Q: What are the two sequences?

A: The target is a Uma2 family endonuclease from Sedimentibacter, possibly just one domain: MSEIQDKKHITINEFYKIDFEDGFIYELIDGIVCMSKPNIEHQRISGKIIRKFGDYFDNTECEPLQEIEVKLKEDILVPDISVICDDSNFSEQRYNGAPTIVLEILSPSTTHTDLFTKLYKYEVSGVNEYWIISPKGRTVTIHNFKERTVTVYDETETAKSEIFDGLELKLTDIF

The starting minibinder is: MTFKFDVDELEELMKEVPEEIDLEGEDYRAVFVEFDPDDDDPEYFFDDDDDAVLVALYFLTDDGEHRYYALILKKKNV

Here is the predicted structure of the unmutated complex.
Amino acid sequence: MSEIQDKKHITINEFYKIDFEDGFIYELIDGIVCMSKPNIEHQRISGKIIRKFGDYFDNTECEPLQEIEVKLKEDILVPDISVICDDSNFSEQRYNGAPTIVLEILSPSTTHTDLFTKLYKYEVSGVNEYWIISPKGRTVTIHNFKERTVTVYDETETAKSEIFDGLELKLTDIF
Amino acid sequence: MTFKFDVDELEELMKEVPEEIDLEGEDYRAVFVEFDPDDDDPEYFFDDDDDAVLVALYFLTDDGEHRYYALILKKKNV
């Protein structure tokens, strides 16, 4: 199946005019609208992570937010969790710029092309850490874009941020 | 198991464009597999995920061409 002939490239302004169906997440990536729907396992994991991140960032200048629109140049992405440390780029509807941390939870519908595209876009936009949660693999992978390292934690470990001392996820708590 | 690598060192190693690289660790073996993201599923390169975990995906850019690699950890029998 050729996706080129079946996909319409649109602008951000055209994207904002679409009356999207409720219950789905919509992203605009290289002019293509991408739709997804988190399953129950995804939502359980996301809920556990946001509670831990919320406790850590409470009373700091940073805040973790679930499923906000993040505008990176001509793309609109919706990370499962975004840690924002500079609130000067909020509009009412979205954050215009790179979050400090982006965290994505993989789903069965995630394609490898989508993963590579997002990894590239988060790196070039200035995200500091990109956390990838694999429910299938029961792993957490952290890309540190400043140091250019990747760290993989299996389910017996505690995943640790390298930019926020003490920000940790004990993986037995989330899987 | 925690596994950490430096992307720049990995990119230098992968300039020879290996189909597979074995890195012996304590309880695992790291395998890098080149694939076509349009046609392949890197999890398909190992036997039903029984002994292997897809851990990271990379790409290298050479003259405007992307080459895609999966890092797969294969757990050694204990």
């Amino acid at each position: 199946m050729s996706e080129i002939q079946d996909k319409k490239h649109i602008t951000i302004n055209e994207f904002y005019k679409i009356d999207f169906e409720d219950g789905f997440i919509y992203e605009l990536i290289d002019g293509i609208v991408c739709m997804s729907k988190p399953n129950i396992e995804h939502q359980r994991i996301s809920g556990k992570i946001i509670r831990k991140f919320g406790d850590y960032f409470d009373n700091t200048e940073c805040e973790p937010l679930q499923e906000i629109e993040v505008k990176l140049k001509e793309d609109i992405l919706v990370p499962d969790i975004s840690v924002i440390c500079d609130d000067s780029n909020f509009s009412e509807q979205r954050y215009n710029g790179a979050p400090t941390i982006v965290l994505e939870i993989l789903s069965p519908s995630t394609t490898h092309t989508d993963l590579f595209t997002k990894l590239y876009k988060y790196e070039v936009s200035g995200v500091n850490e990109y956390w990838i949660i694999s429910p299938k693999g029961r792993t957490v992978t952290i890309h540190n874009f400043k140091e250019r390292t990747v760290t993989v934690y299996d389910e017996t470990e505690t995943a640790k941020s390298e930019i926020f001392d003490g920000l940790e996820l004990k993986l037995t708590d989330i899987f | 198991m925690t596994f950490k690598f430096d992307v720049d060192e990995l990119e230098e190693l992968m300039k020879e464009v290996p189909e597979e690289i074995d890195l012996e660790g304590e309880d695992y073996r790291a395998v890098f597999v080149e694939f076509d993201p349009d046609d392949d599923d890197p999890e398909y390169f190992f036997d039903d995920d029984d002994d292997a975990v897809l851990v990271a995906l990379y790409f290298l850019t050479d003259d405007g061409e992307h080459r895609y690699y999966a890092l797969i950890l294969k757990k050694k029998n204990v």

Q: Where do they meet?

A: The binder's first strand pairs with the target strand running from R148 to Y153. Nearby, binder F35, L57, F59 and Y68 lie against a target helical face bearing H112, L115, F116 and Y120. All structures and binding outcomes here are computer predictions, not measurements. Each step mutates the parent, the best design so far.

Q: Binder A56, in the fourth strand, has no steady target contact. Does A56G make the binder stickier?

A: No, it is predicted to be about equally sticky. Glycine makes no steady contact either, and binder F35 loses its packing on target F116. The parent stays.

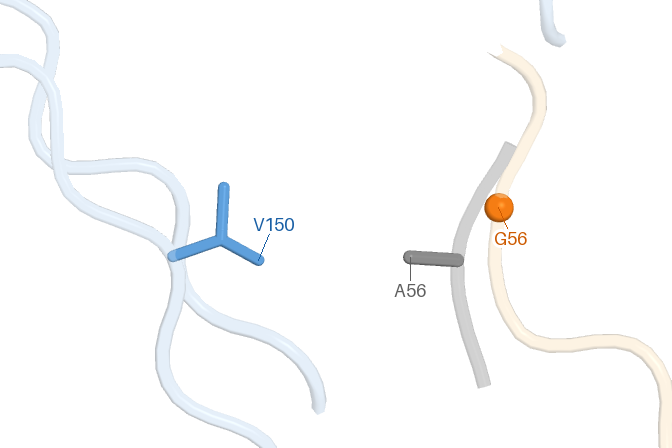
A56G near target V150, with the old side chain gray, the new one orange and target residues blue. The close-ups each come from a single predicted structure, whose polar contacts are dashed; the text follows the consensus of the predictions, so the two can differ.

Q: Binder K4 packs on target T149 and T151 and forms a salt bridge with E162. V7, in the first helix, packs on R148 and T149 and bonds to R148's backbone. With K4P/V7I, would the binder hold on more firmly?

A: No, less firmly, and the model finds no reliable placement. Proline removes the charge and may distort the pairing strand, though the mutations aren't separated.

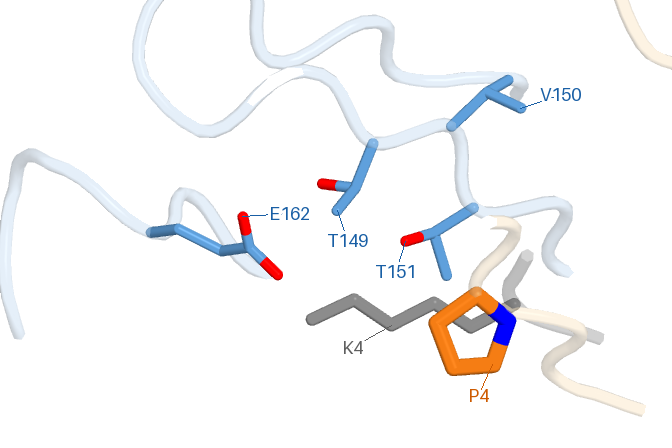
K4P with target T149, V150, T151 and E162.

Q: Binder loop residue T2 rests on target Y153 and hydrogen-bonds to E157, while helical E11 pairs with R148. Would you expect T2S/E11D to help engagement?

A: No, it should hinder it, leaving the binding geometry uncertain. Both side chains keep their chemistry but shrink, so lost reach or packing is a possible cause.

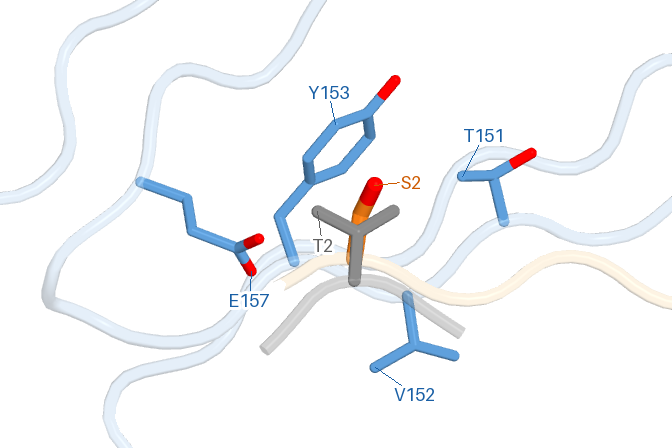
T2S with target T151, V152, Y153 and E157.

Q: Does K4R/V7T/E11P, altering the binder's contacts with target E162, T149, T151 and R148, make it stickier?

A: No, it is predicted to be less sticky, with no dependable docking. Arginine keeps the charge, but threonine adds polarity and proline sits poorly within helices.

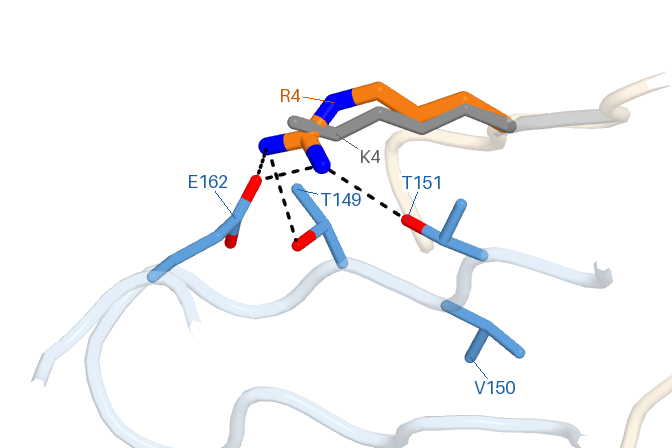
K4R with target T149, V150, T151 and E162.

Q: Would E11P alone, replacing that salt bridge to target R148, give a firmer hold?

A: No, the predicted hold is weaker and the placement unclear. This mutation is enough to do harm, plausibly because proline lacks the backbone NH that the helix uses.

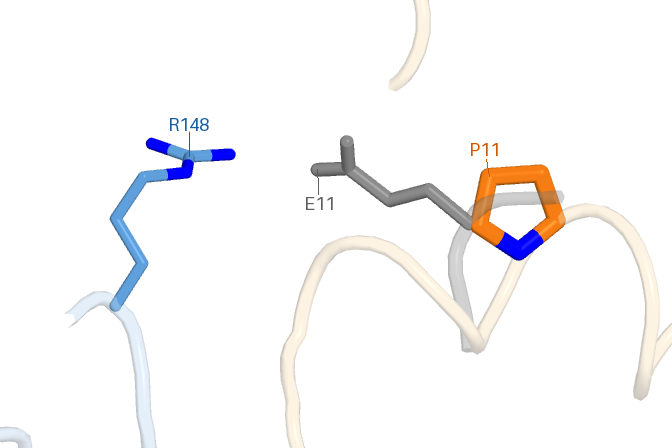
E11P with target R148.

Q: Binder D6, in the first strand, grazes target R148 and T149. L57, in the fourth, packs on H112, L115 and F116. Should D6E/L57M help?

A: No, modelled engagement seems unaffected. Glutamate remains peripheral and methionine covers the same residues, as one flexible nonpolar group might for another. Binder D8 stops packing on R148.

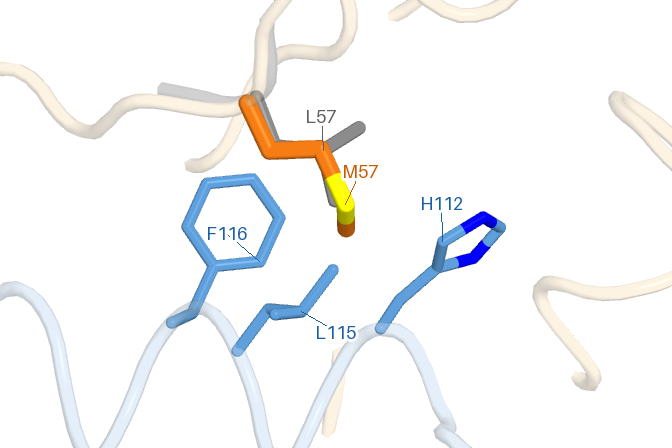
L57M with target H112, L115 and F116.

Q: Binder T2 contacts target Y153 and E157, and fourth-strand L54 just brushes H112. Does T2F/L54N add stickiness?

A: No, predicted stickiness falls, and no convincing arrangement emerges. Phenylalanine adds bulk without a hydroxyl, and asparagine puts a polar group near a largely nonpolar face. Either could be responsible.

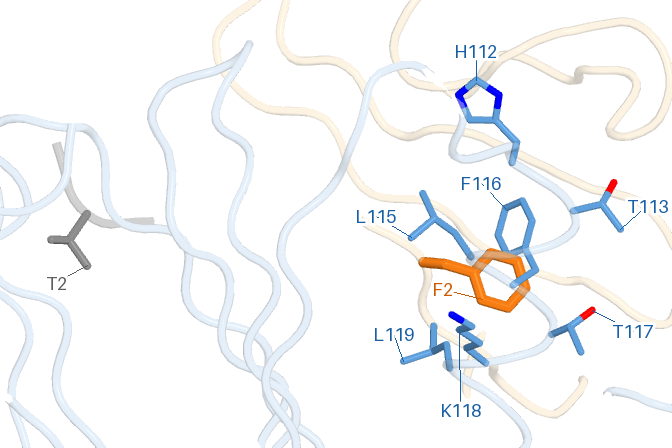
Overlay for the T2F variant, with target H112, L115, F116 and L119.

Q: Back at binder A56, which has no steady contact, would A56P give a firmer hold?

A: Yes, a far firmer one is predicted, and this becomes the parent. P56 packs on target L115, F116, L119 and I132, and its backbone hydrogen-bonds to H143. The ring seems to fill a hydrophobic hollow that alanine and glycine leave empty.

The interface also shifts. Binder Y58 and H66 reach target Y120, V55 trades T141 and V152 for V150, and E11 loses its salt bridge.

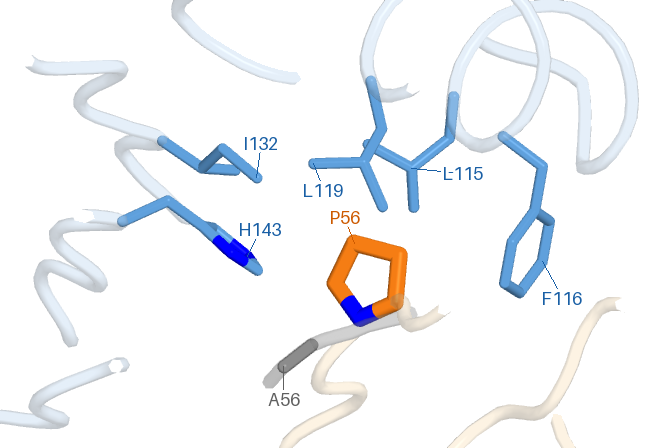
Overlay for A56P, with target L115, F116, L119, I132 and H143.

Q: Would you expect T2P to help, given binder T2's contacts with target Y153 and E157?

A: No, predicted engagement is about the same, so it isn't kept. Proline packs on both, perhaps offsetting the lost hydroxyl bond. Binder M1 loses its bonds to target D154, and V7 leaves T149.

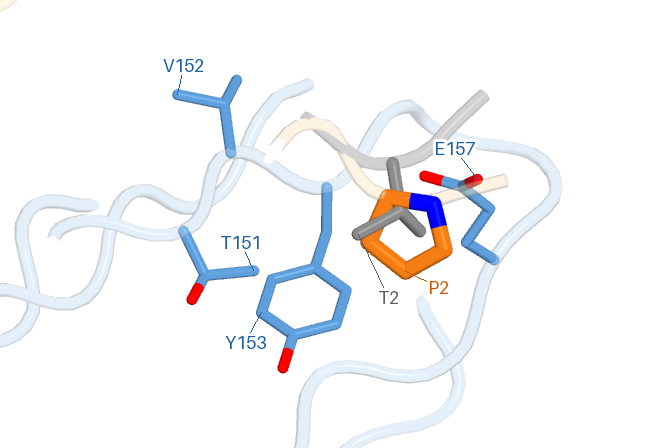
T2P with target T151, V152, Y153 and E157.

Q: Binder D49, in a loop, has no steady contact, and L54 now skims target H112, L115 and F116. Does D49N/L54F make it stickier?

A: No, about equally sticky in the model. N49 stays clear, while F54 packs on L115 and F116. Extra contact need not bring a gain.

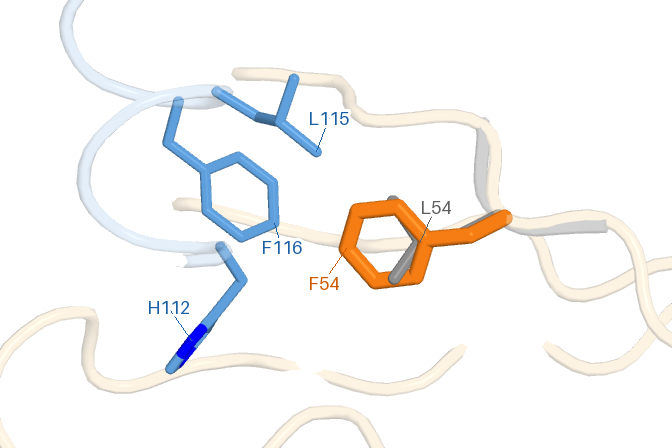
L54F with target H112, L115 and F116.

Q: In the binder's loops, F35 packs on target H112, T113 and F116, and P42 on H112. L54 is marginal. Would F35Y/P42G/L54I hold more firmly?

A: No, about as firmly, by prediction. Y35 keeps the packing and adds hydrogen bonding to T113, but G42 and I54 make no steady contact. Gains and losses may cancel.

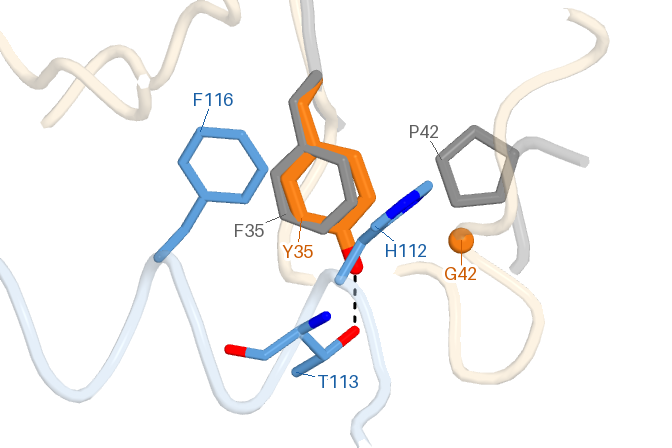
F35Y and P42G with target H112, T113 and F116.

Q: Binder F3 pairs with target V152 through the backbone. In the fourth strand, Y58 packs on L119, Y120 and E123 and hydrogen-bonds to E123, while F59 now has no steady contact. Should F3Y/Y58R/F59L help?

A: Yes, it should help, and it becomes the parent. R58 packs on Y120 and forms a salt bridge with E123, Y3 adds packing on V152, and L59 stays clear. Binder E11 regains R148, while F5 and V55 stop packing on V150 and H66 leaves Y120. Matching E123's negative charge is an attractive explanation, but no mutation is isolated.

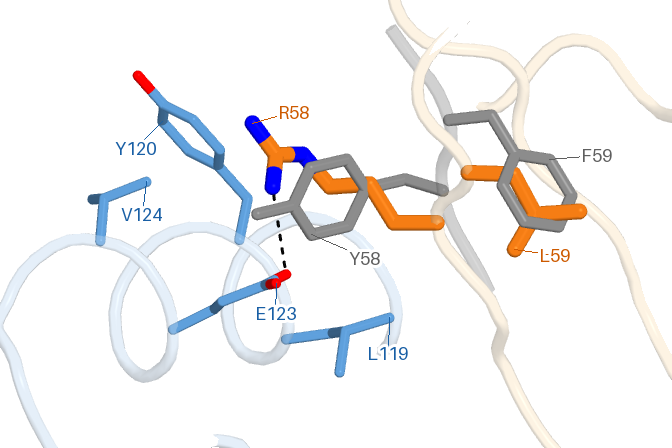
Y58R and F59L with target L119, Y120, E123 and V124.

Q: Binder Y3 now both pairs with and packs on target V152. Does Y3W make it stickier?

A: No, predicted stickiness is about equal. Tryptophan makes the same contacts, so its larger ring apparently has little more to offer.

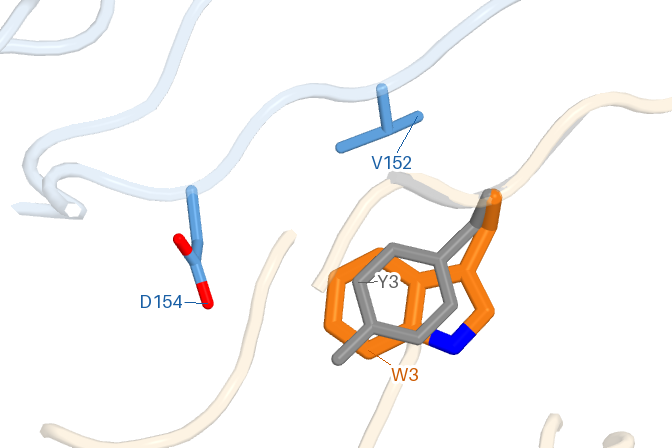
Y3W with target V152 and D154.

Q: Binder D8 and E11, in the first helix, both form salt bridges with target R148, and D8 packs on it. Would D8Y/E11V hold more firmly?

A: No, the expected hold is much as before. Y8 packs on R148, V11 has no steady contact, and V7 stops packing there. Binder F5 gains target V150 and E43 gains H112. These salt bridges look dispensable, which suggests that E11P's problem is the proline itself.

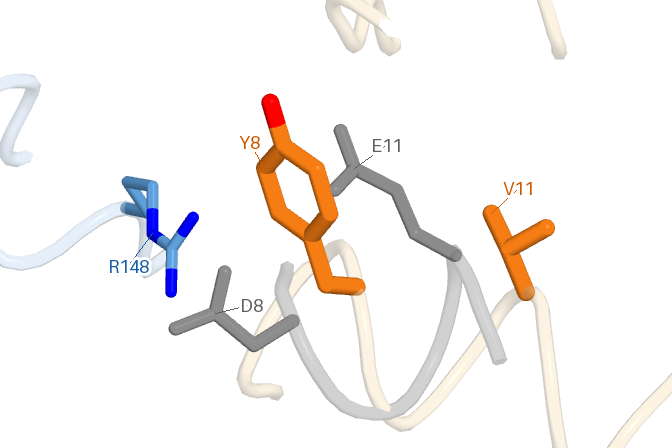
D8Y and E11V with target R148.

Q: Besides D8 on target R148, binder L57 now lightly touches F116, L119 and V150, and fifth-strand L71 grazes V152. Would you expect D8L/L57A/L71A to help?

A: No, it should hinder engagement severely, with no trustworthy placement. The leucines' faint contacts don't explain so large a loss. They may support the binder's own fold, although D8L could contribute.

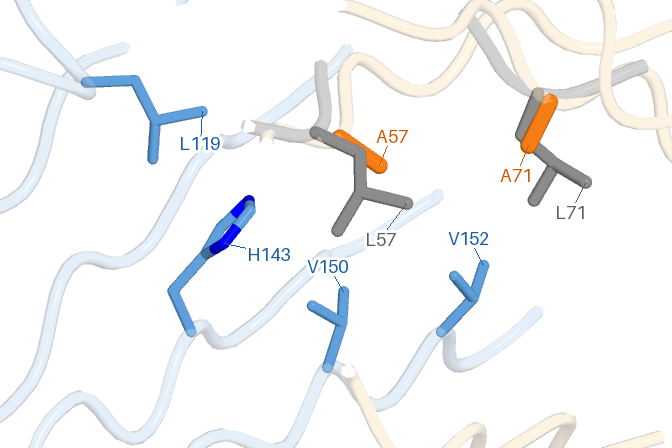
L57A and L71A with target L119, H143, V150 and V152.

Q: Binder F46, in a loop, packs on target H112, and fourth-strand V53 on T139. Does F46L/V53L add stickiness?

A: No, it is predicted to be less sticky. L46 instead packs on K136 and bonds to it through its backbone, while L53 hardly reaches T139. Binder L73 loses V152, though F5 and V55 gain V150. The original shapes may simply fit better.

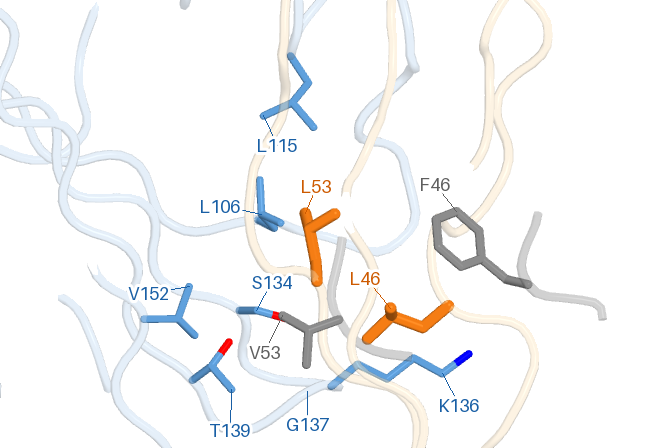
V53L and F46L with target L115, K136, T139 and V152.

Q: Binder V7 packs on target R148 and T149, with a backbone bond to R148. Would V7L hold more firmly?

A: No, about as firmly in the model. Leucine keeps both interactions with R148 but loses T149, while binder F5 and L57 gain V150. The backbone bond may matter more than the exact side chain.

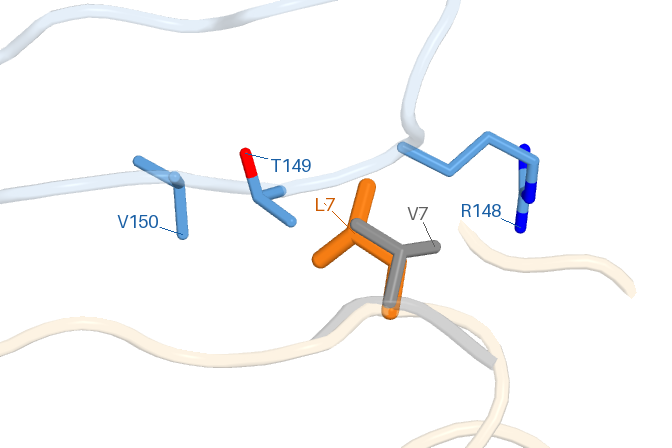
V7L with target R148, T149 and V150.

Q: Binder T2 still contacts target Y153 and E157, and first-strand F5 pairs with V150 through the backbone. Should T2P/F5V help?

A: Yes, it should help, and both are kept. P2 packs on Y153 and E157, and V5 preserves the pairing. Binder L54 gains F116 and L57 gains V150, while M1 loses D154 and V7 loses T149. Valine's preference for strands may contribute. However, T2P alone was neutral only in an earlier parent, so F5V can't take sole credit.

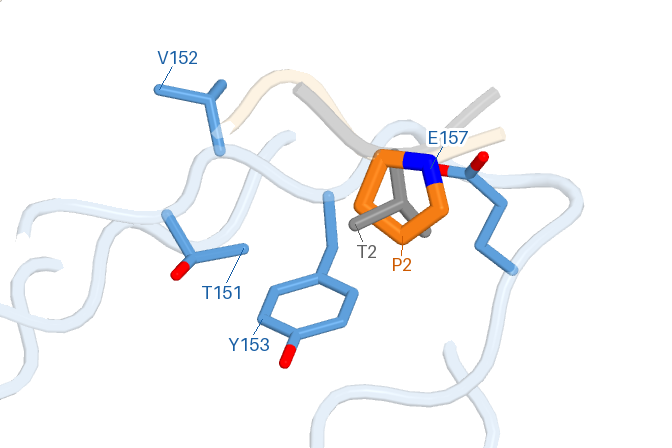
T2P with target T151, V152, Y153 and E157.

Q: Which design is best overall?

A: That last one, carrying T2P/F3Y/F5V/A56P/Y58R/F59L. It has a confidently modelled interface and is predicted to bind far better than the start.

Its sequence is: MPYKVDVDELEELMKEVPEEIDLEGEDYRAVFVEFDPDDDDPEYFFDDDDDAVLVPLRLLTDDGEHRYYALILKKKNV

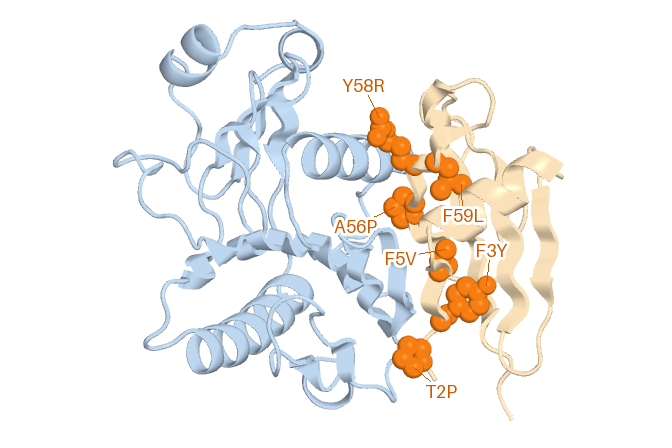
The final complex, target pale blue and binder pale orange, with side chains that differ from the start as orange spheres.

Q: What does this target want from a binder?

A: The predictions favor backbone pairing from binder positions 3, 5 and 7 to target V152, V150 and R148, with an aromatic at 3, valine at 5, a branched nonpolar residue at 7, and K4 facing E162. The clearest preference is proline at 56, against target L115, F116, L119 and I132. The best design also places aromatics at 35 and 68 on F116, and a long positive side chain at 58 beside Y120 and E123.

Salt bridges to R148 appear optional, and extra bulk at 3 or 54 brings no evident gain. The predictions argue against proline at 11. More tentatively, since these mutations come in combinations, they disfavor proline at 4, asparagine at 54, replacing F46 and V53 with leucine, and trimming L57 and L71 to alanine.